Interviewer: The target is a DUF1667 domain-containing protein from Eubacteriales, possibly just one domain of it: MEKKELICVGCPLGCVVNVELEEGVIKNISGYSCKRGVTYAQKEITNPARIVTSTIKVEGGEKPLVSVKTKQNVPKNSIFQCMDDIRNVVARAPITAGDVLIENVAETGVEVVATKDVGIDVGTST

The starting binder is a nanobody, numbered sequentially along its chain: QVQLVESGGGLVQAEGSLRLSCLVSGDSFSKSYLGWYRQAPGKQREFVARITDHGTEIYADSVRGRFTISKDNSKKTLYLQMGSLQPEDTAVYYCRLDSSLDYWGQGTQVTVSS

Computed backbone of the complex, before any changes:
Amino acid sequence: MEKKELICVGCPLGCVVNVELEEGVIKNISGYSCKRGVTYAQKEITNPARIVTSTIKVEGGEKPLVSVKTKQNVPKNSIFQCMDDIRNVVARAPITAGDVLIENVAETGVEVVATKDVGIDVGTST
Amino acid sequence: QVQLVESGGGLVQAEGSLRLSCLVSGDSFSKSYLGWYRQAPGKQREFVARITDHGTEIYADSVRGRFTISKDNSKKTLYLQMGSLQPEDTAVYYCRLDSSLDYWGQGTQVTVSS
Repeated sequence: MEKKELICVGCPLGCVVNVELEEGVIKNISGYSCKRGVTYAQKEITNPARIVTSTIKVEGGEKPLVSVKTKQNVPKNSIFQCMDDIRNVVARAPITAGDVLIENVAETGVEVVATKDVGIDVGTST
Repeated sequence: QVQLVESGGGLVQAEGSLRLSCLVSGDSFSKSYLGWYRQAPGKQREFVARITDHGTEIYADSVRGRFTISKDNSKKTLYLQMGSLQPEDTAVYYCRLDSSLDYWGQGTQVTVSS
């Protein structure tokens, strides 16, 4: 049983909201004075967010992978799906930094963008 | 106003090929991300391929090496060249234009027989 204490910003009284979790699942919310406190606690606990950085496979490029990042924070509970989505696509060179390679990663509405250029693999010919 | 019209679907035997076309009316073609999605019966719509405004091609790993996306800016037409088709590729294929608004075509049926 994990316990967290939050201060609700949706109420002028600044109520202290206590949240009890078991294996990341909210089991109890208490200490609130109104429904806004409950909604705030659910959102804050269930939707911590971060930028995800990774690589996407590249075909025909001077490098076999291109560095990517999510353009915005994604929910922590979506990170595994984000990585799965990233693993399941391939980009064909050339790639320009800023290109949107995935437009709605893990159904979050967040874009995944290239952070580096990857040029076409130009072999030496004779 | 943007309209997307797909064509080129049909029935083809396994290991066969089809070329889908999507004619885009409106001003946004060359500045937009363009793509193909598909939906098999009883499944969610899934990503197939996208071409960026810079010409970068992105593919689902499941179609890697078999499908090629391209576009012709002068004809405002998006293409999907599908090769080595398998029964698992059977679906309704949708053209998508992603700009300030999200536009979809009506879909074209592709059926791959074994």

How does it sit?

Designer: All structures and binding effects here come from computation, not measurement. The binder's CDR2 residues E57 and Y59 pair backbone to backbone with the target's strand at R92 and V90, while I58 rests against target V89, A91 and L101. Binder H54 and T56 hydrogen-bond to target D99. Target E103 meets the binder's Y37, R50 and R96.

Interviewer: Is swapping in E57I and R96E favourable or unfavourable for binding?

Designer: Strongly unfavourable, by prediction. The variant has no reliable pose. Binder E57 loses its means of forming a salt bridge with target R92, and the CDR3 swap would put an acid beside target E103. Either could contribute.

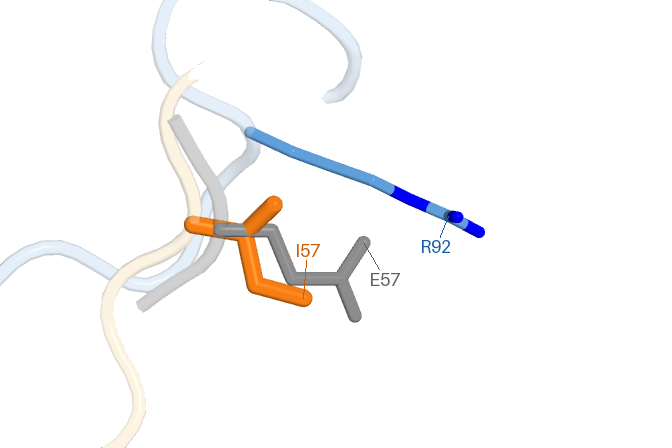
E57I overlaid on the parent's pose near target R92, with the old side chain gray, the new one orange and target residues blue. Dashes in these pictures mark polar contacts in a single prediction; a bond that most other predictions lack is treated as absent in the text.

Interviewer: Does Y33M, in CDR1, reduce affinity?

Designer: No, predicted affinity increases. Tyrosine lies against target V100; methionine keeps that contact and also reaches E103. Its flexible chain may fit this surface better than a rigid ring. This becomes the parent, the design that further swaps build on.

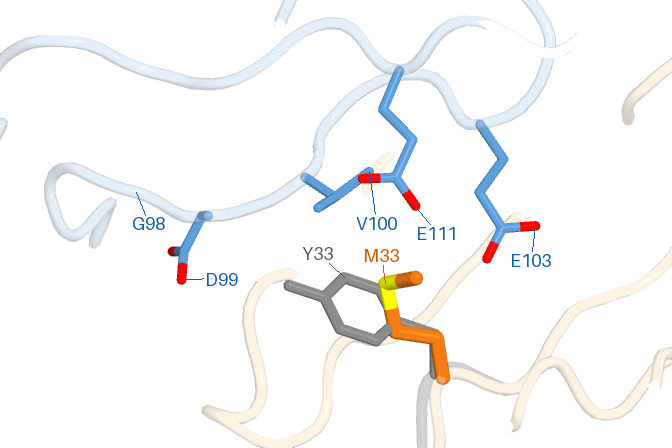
Y33M with target D99, V100 and E103.

Interviewer: What is the impact of T52E, T56V and I58R, all in CDR2?

Designer: Predicted to be very negative, with no dependable pose. Binder T52 only grazes target D99 and V100, but glutamate would bring a like charge near D99. Valine cannot make T56's hydrogen bonds to target P94 and D99, and arginine puts a charge on I58's hydrophobic patch. The blame can't be divided.

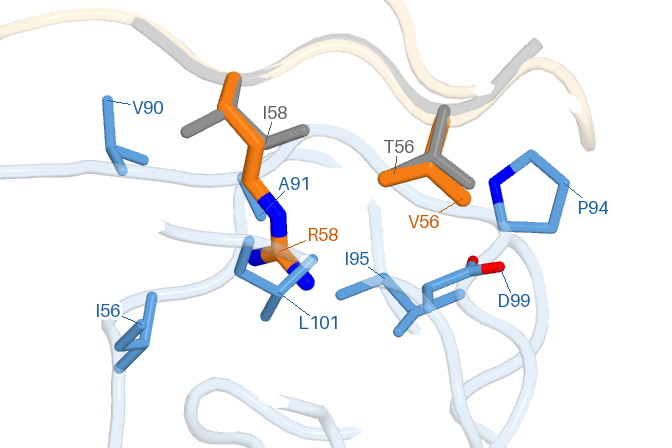
I58R and T56V superimposed on the parent's pose, near target A91, P94, D99 and L101.

Interviewer: True or false: I58V, Y59F and D102S together change binding very little.

Designer: False; modelled binding improves, and all three carry forward. Valine still touches target V89, A91 and L101, and phenylalanine keeps the backbone bond to V90. Binder position 102, in CDR3, has no lasting contact either way. Binder H54 now also rests against target D99, but the contacts don't reveal which swap helps.

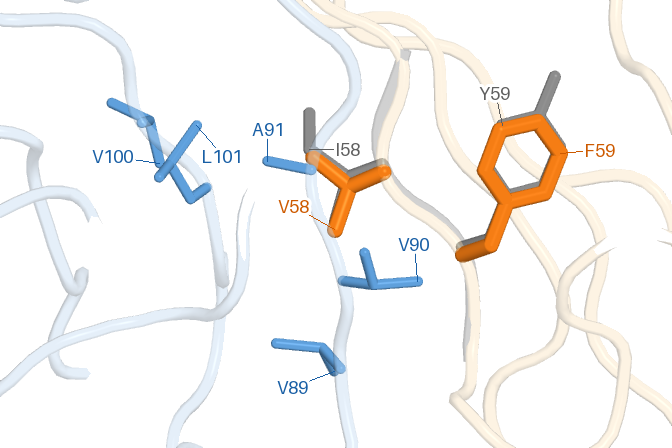
I58V and Y59F with target V89, V90, A91 and L101.

Interviewer: Is a variant with T56V and D98G predicted to be the better binder?

Designer: No, it is predicted comparable, so the parent stays. Binder position 56 trades its two hydrogen bonds for simple contact with target D99. Glycine removes a CDR3 acid from beside target E103. A loss and a gain may cancel, or both may matter little.

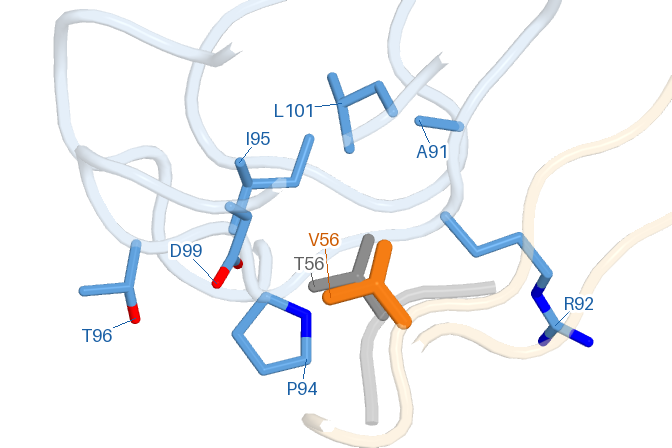
T56V with target P94, I95 and D99.

Interviewer: Suppose someone swaps in V58E. Is that an upgrade?

Designer: No, a large predicted downgrade, without a convincing pose. Valine sits against target V89, A91 and L101. Burying a carboxylate among those nonpolar side chains is probably costly, since it sheds water and gains no charged partner.

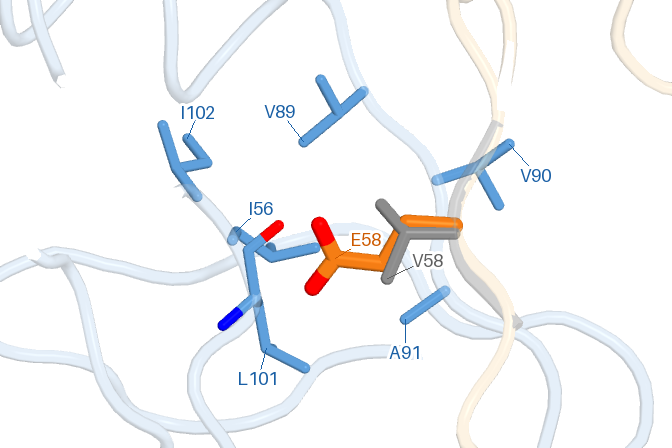
V58E overlaid on the parent's pose, near target V89, A91 and L101.

Interviewer: Is R96M favourable or unfavourable?

Designer: Very unfavourable in the model, and no trustworthy pose emerges. The binder's arginine both lies against target E103 and forms a salt bridge with it. Methionine offers a long chain but no charge, which suggests the charge matters.

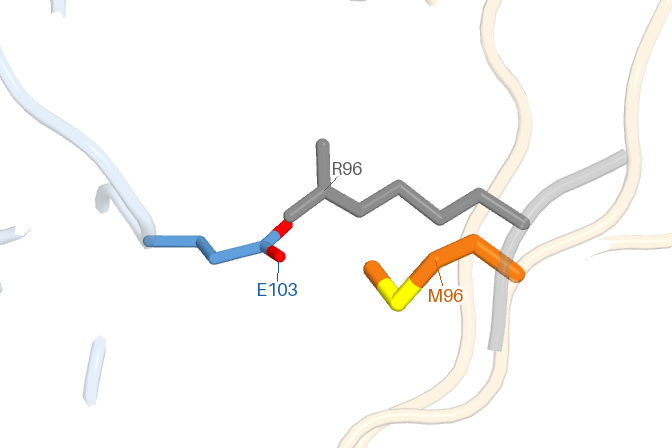
R96M with target E103.

Interviewer: Do F59Y and R96S reduce affinity?

Designer: Yes, computed affinity decreases. Tyrosine retains the backbone bond to target V90, but serine makes no steady contact where arginine engaged E103. Binder V58 also loses touch with target A91. The missing salt bridge is the likely cause, given R96M, though the tyrosine may contribute.

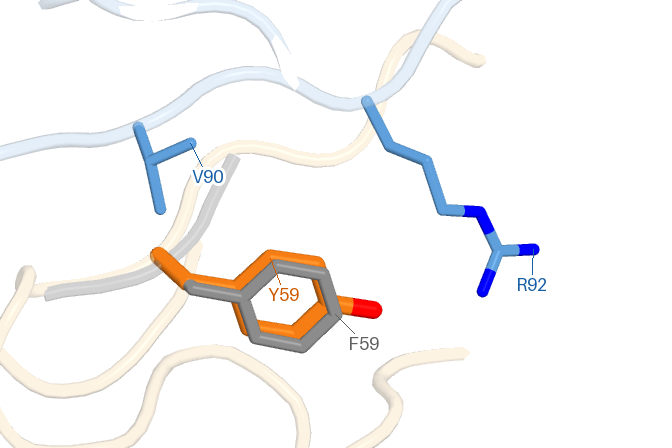
F59Y with target V90 and R92.

Interviewer: How would you describe the impact of E57N and F59H?

Designer: Negative, going by the prediction. Both backbone bonds survive. Histidine adds a hydrogen bond to target E59 and contact with V90, which the binder's framework D61 now touches too. Asparagine still lies along target R92 but cannot form the salt bridge. That loss, or the more polar ring, may outweigh the additions.

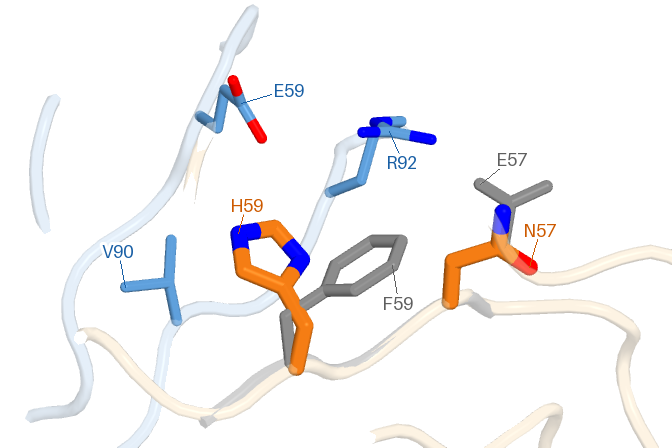
F59H and E57N with target E59, V90 and R92.

Interviewer: True or false: H54K, V58I and F59Y change binding very little.

Designer: False; predicted binding deteriorates. Binder positions 58 and 59 keep their partners. Lysine forms a salt bridge with target D99, replacing histidine's hydrogen bond and close contact. Perhaps the compact ring suits that loop better, but three simultaneous swaps leave it uncertain.

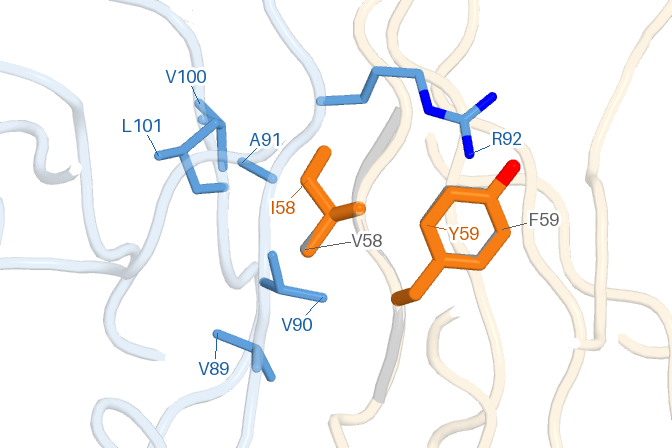
V58I and F59Y with target V89, V90, A91 and L101.

Interviewer: Is the H54E variant predicted to be the better binder?

Designer: No, it is predicted far worse, with no credible pose. Glutamate replaces a hydrogen-bond partner of target D99 with a like charge, and the binder's D53 is already nearby. Repulsion is a reasonable explanation.

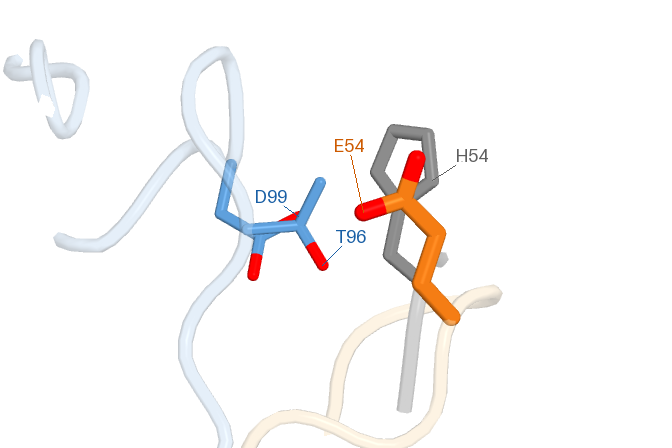
H54E superimposed on the parent's pose, near target T96 and D99.

Interviewer: Would V58I with D98S be an upgrade?

Designer: Yes, a predicted upgrade, and this is the new parent. Isoleucine returns to the same hydrophobic patch. Binder position 98 goes from an acid close to target E103 to a serine that hydrogen-bonds with it, and binder T52 gains a hydrogen bond to target D99. Replacing repulsion with a bond is an appealing explanation, but neither swap is isolated.

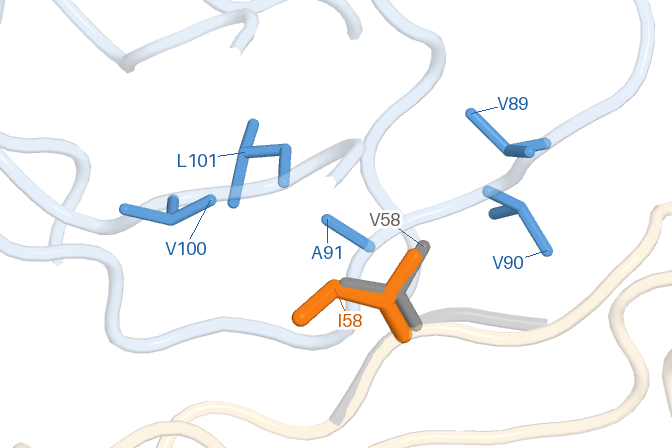
V58I with target V89, A91 and L101.

Interviewer: Are R50P, I58L and S98G favourable or unfavourable?

Designer: Predicted to be highly unfavourable, with the pose left unresolved. In CDR2, R50 bonds to the backbone of target L101 and forms a salt bridge with E103; proline can do neither and may distort the binder's strand. Glycine gives up serine's bond to E103, and leucine changes the shape presented to the hydrophobic patch. Their separate costs are unknown.

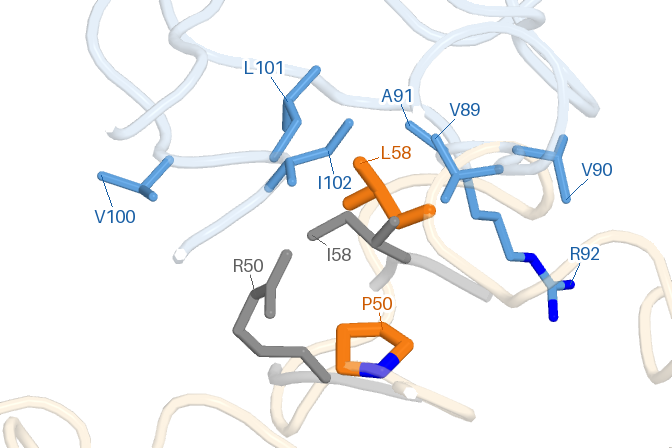
I58L and R50P overlaid on the parent's pose, near target V89, A91 and L101.

Interviewer: Do H54R and F59W reduce affinity?

Designer: Yes, affinity is expected to fall. Arginine forms a salt bridge with target D99 and bonds to the backbone of A97, but gives up histidine's contact with T96. Tryptophan keeps the backbone pairing and spreads over target E59, V90 and R92. Meanwhile binder T52 loses its hold on D99. The larger side chains may add contacts at the expense of the loop's fit.

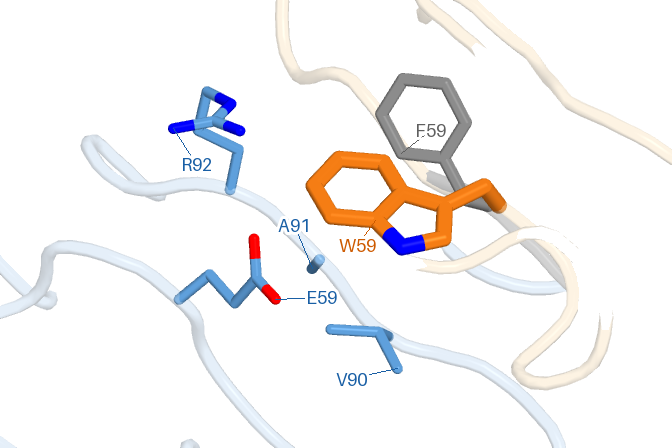
F59W with target E59, V90 and R92.

Interviewer: What is the impact of M33W and H54K?

Designer: Sharply negative, as modelled. Tryptophan touches target V100 and E103, as methionine does, and lysine again forms a salt bridge with D99. But binder R50 loses its salt bridge with E103, and T52 lets go of D99. The bulky ring may crowd its neighbours, though lysine could share the blame.

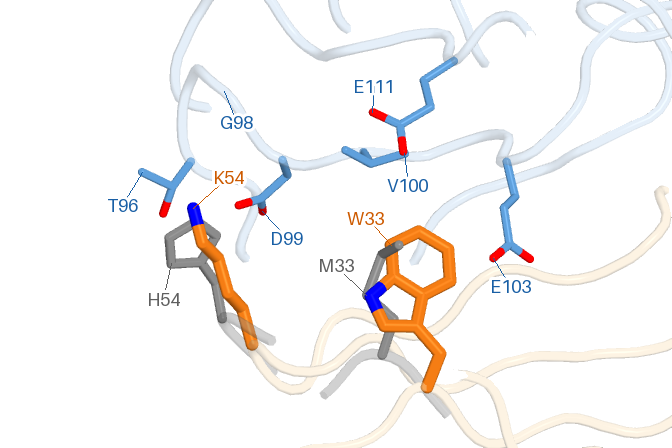
M33W and H54K with target T96, D99, V100 and E103.

Interviewer: True or false: R50L, E57W and F59M change binding very little.

Designer: False; predicted binding deteriorates greatly, and no pose is well supported. Leucine cannot reproduce R50's polar bonds to target L101 and E103. The other swaps alter both binder residues that pair with the target's strand at R92 and V90. Losing the arginine is a plausible cause, but it isn't tested alone.

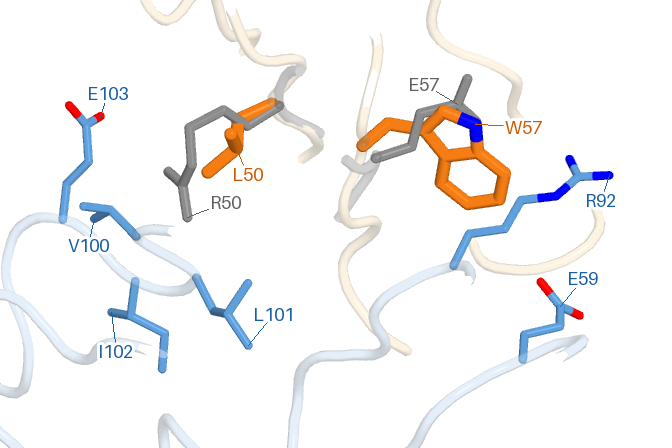
R50L and E57W superimposed on the parent's pose, near target R92, L101 and E103.

Interviewer: Which design comes out best overall?

Designer: The one carrying Y33M, Y59F, D98S and D102S, with isoleucine restored at position 58. It is predicted to bind far better than the start, with a confidently modelled interface.

Its sequence is: QVQLVESGGGLVQAEGSLRLSCLVSGDSFSKSMLGWYRQAPGKQREFVARITDHGTEIFADSVRGRFTISKDNSKKTLYLQMGSLQPEDTAVYYCRLSSSLSYWGQGTQVTVSS

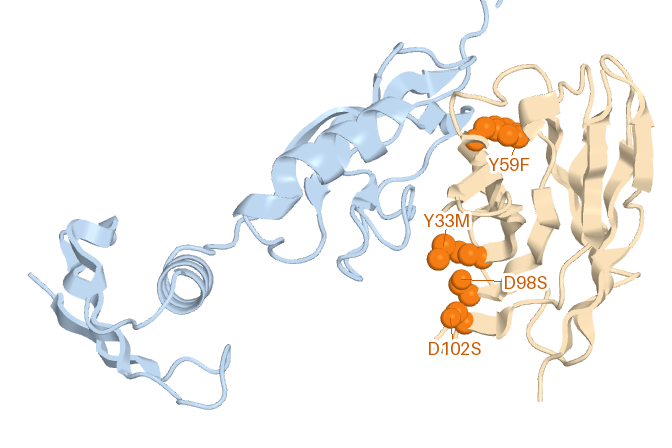
The whole final complex, with the target pale blue, the binder pale orange and side chains that differ from the start as orange spheres.

Interviewer: So what does this target want from a binder?

Designer: The predictions favour three things. First comes backbone pairing with the target's strand through binder E57 and F59, with isoleucine or valine at 58 covering target V89, A91 and L101. The binder's framework extends this through F47, D61 and R64.

Second, target E103 is best surrounded by positive charges and hydrogen-bond donors: binder R50, R96, Y37 and S98, with flexible M33 reaching across from target V100.

Third, target D99 suits compact polar partners, namely binder T52, H54 and T56, although valine at 56 is tolerated alongside D98G.

The predictions argue against a charge at binder position 58, new acids facing target D99 or E103, and removing either R50 or R96. Variants with lysine or arginine at 54, or tryptophan at 33 or 59, also fare worse, though those swaps never appear alone. An extra contact seems worthwhile only if the surrounding ones survive.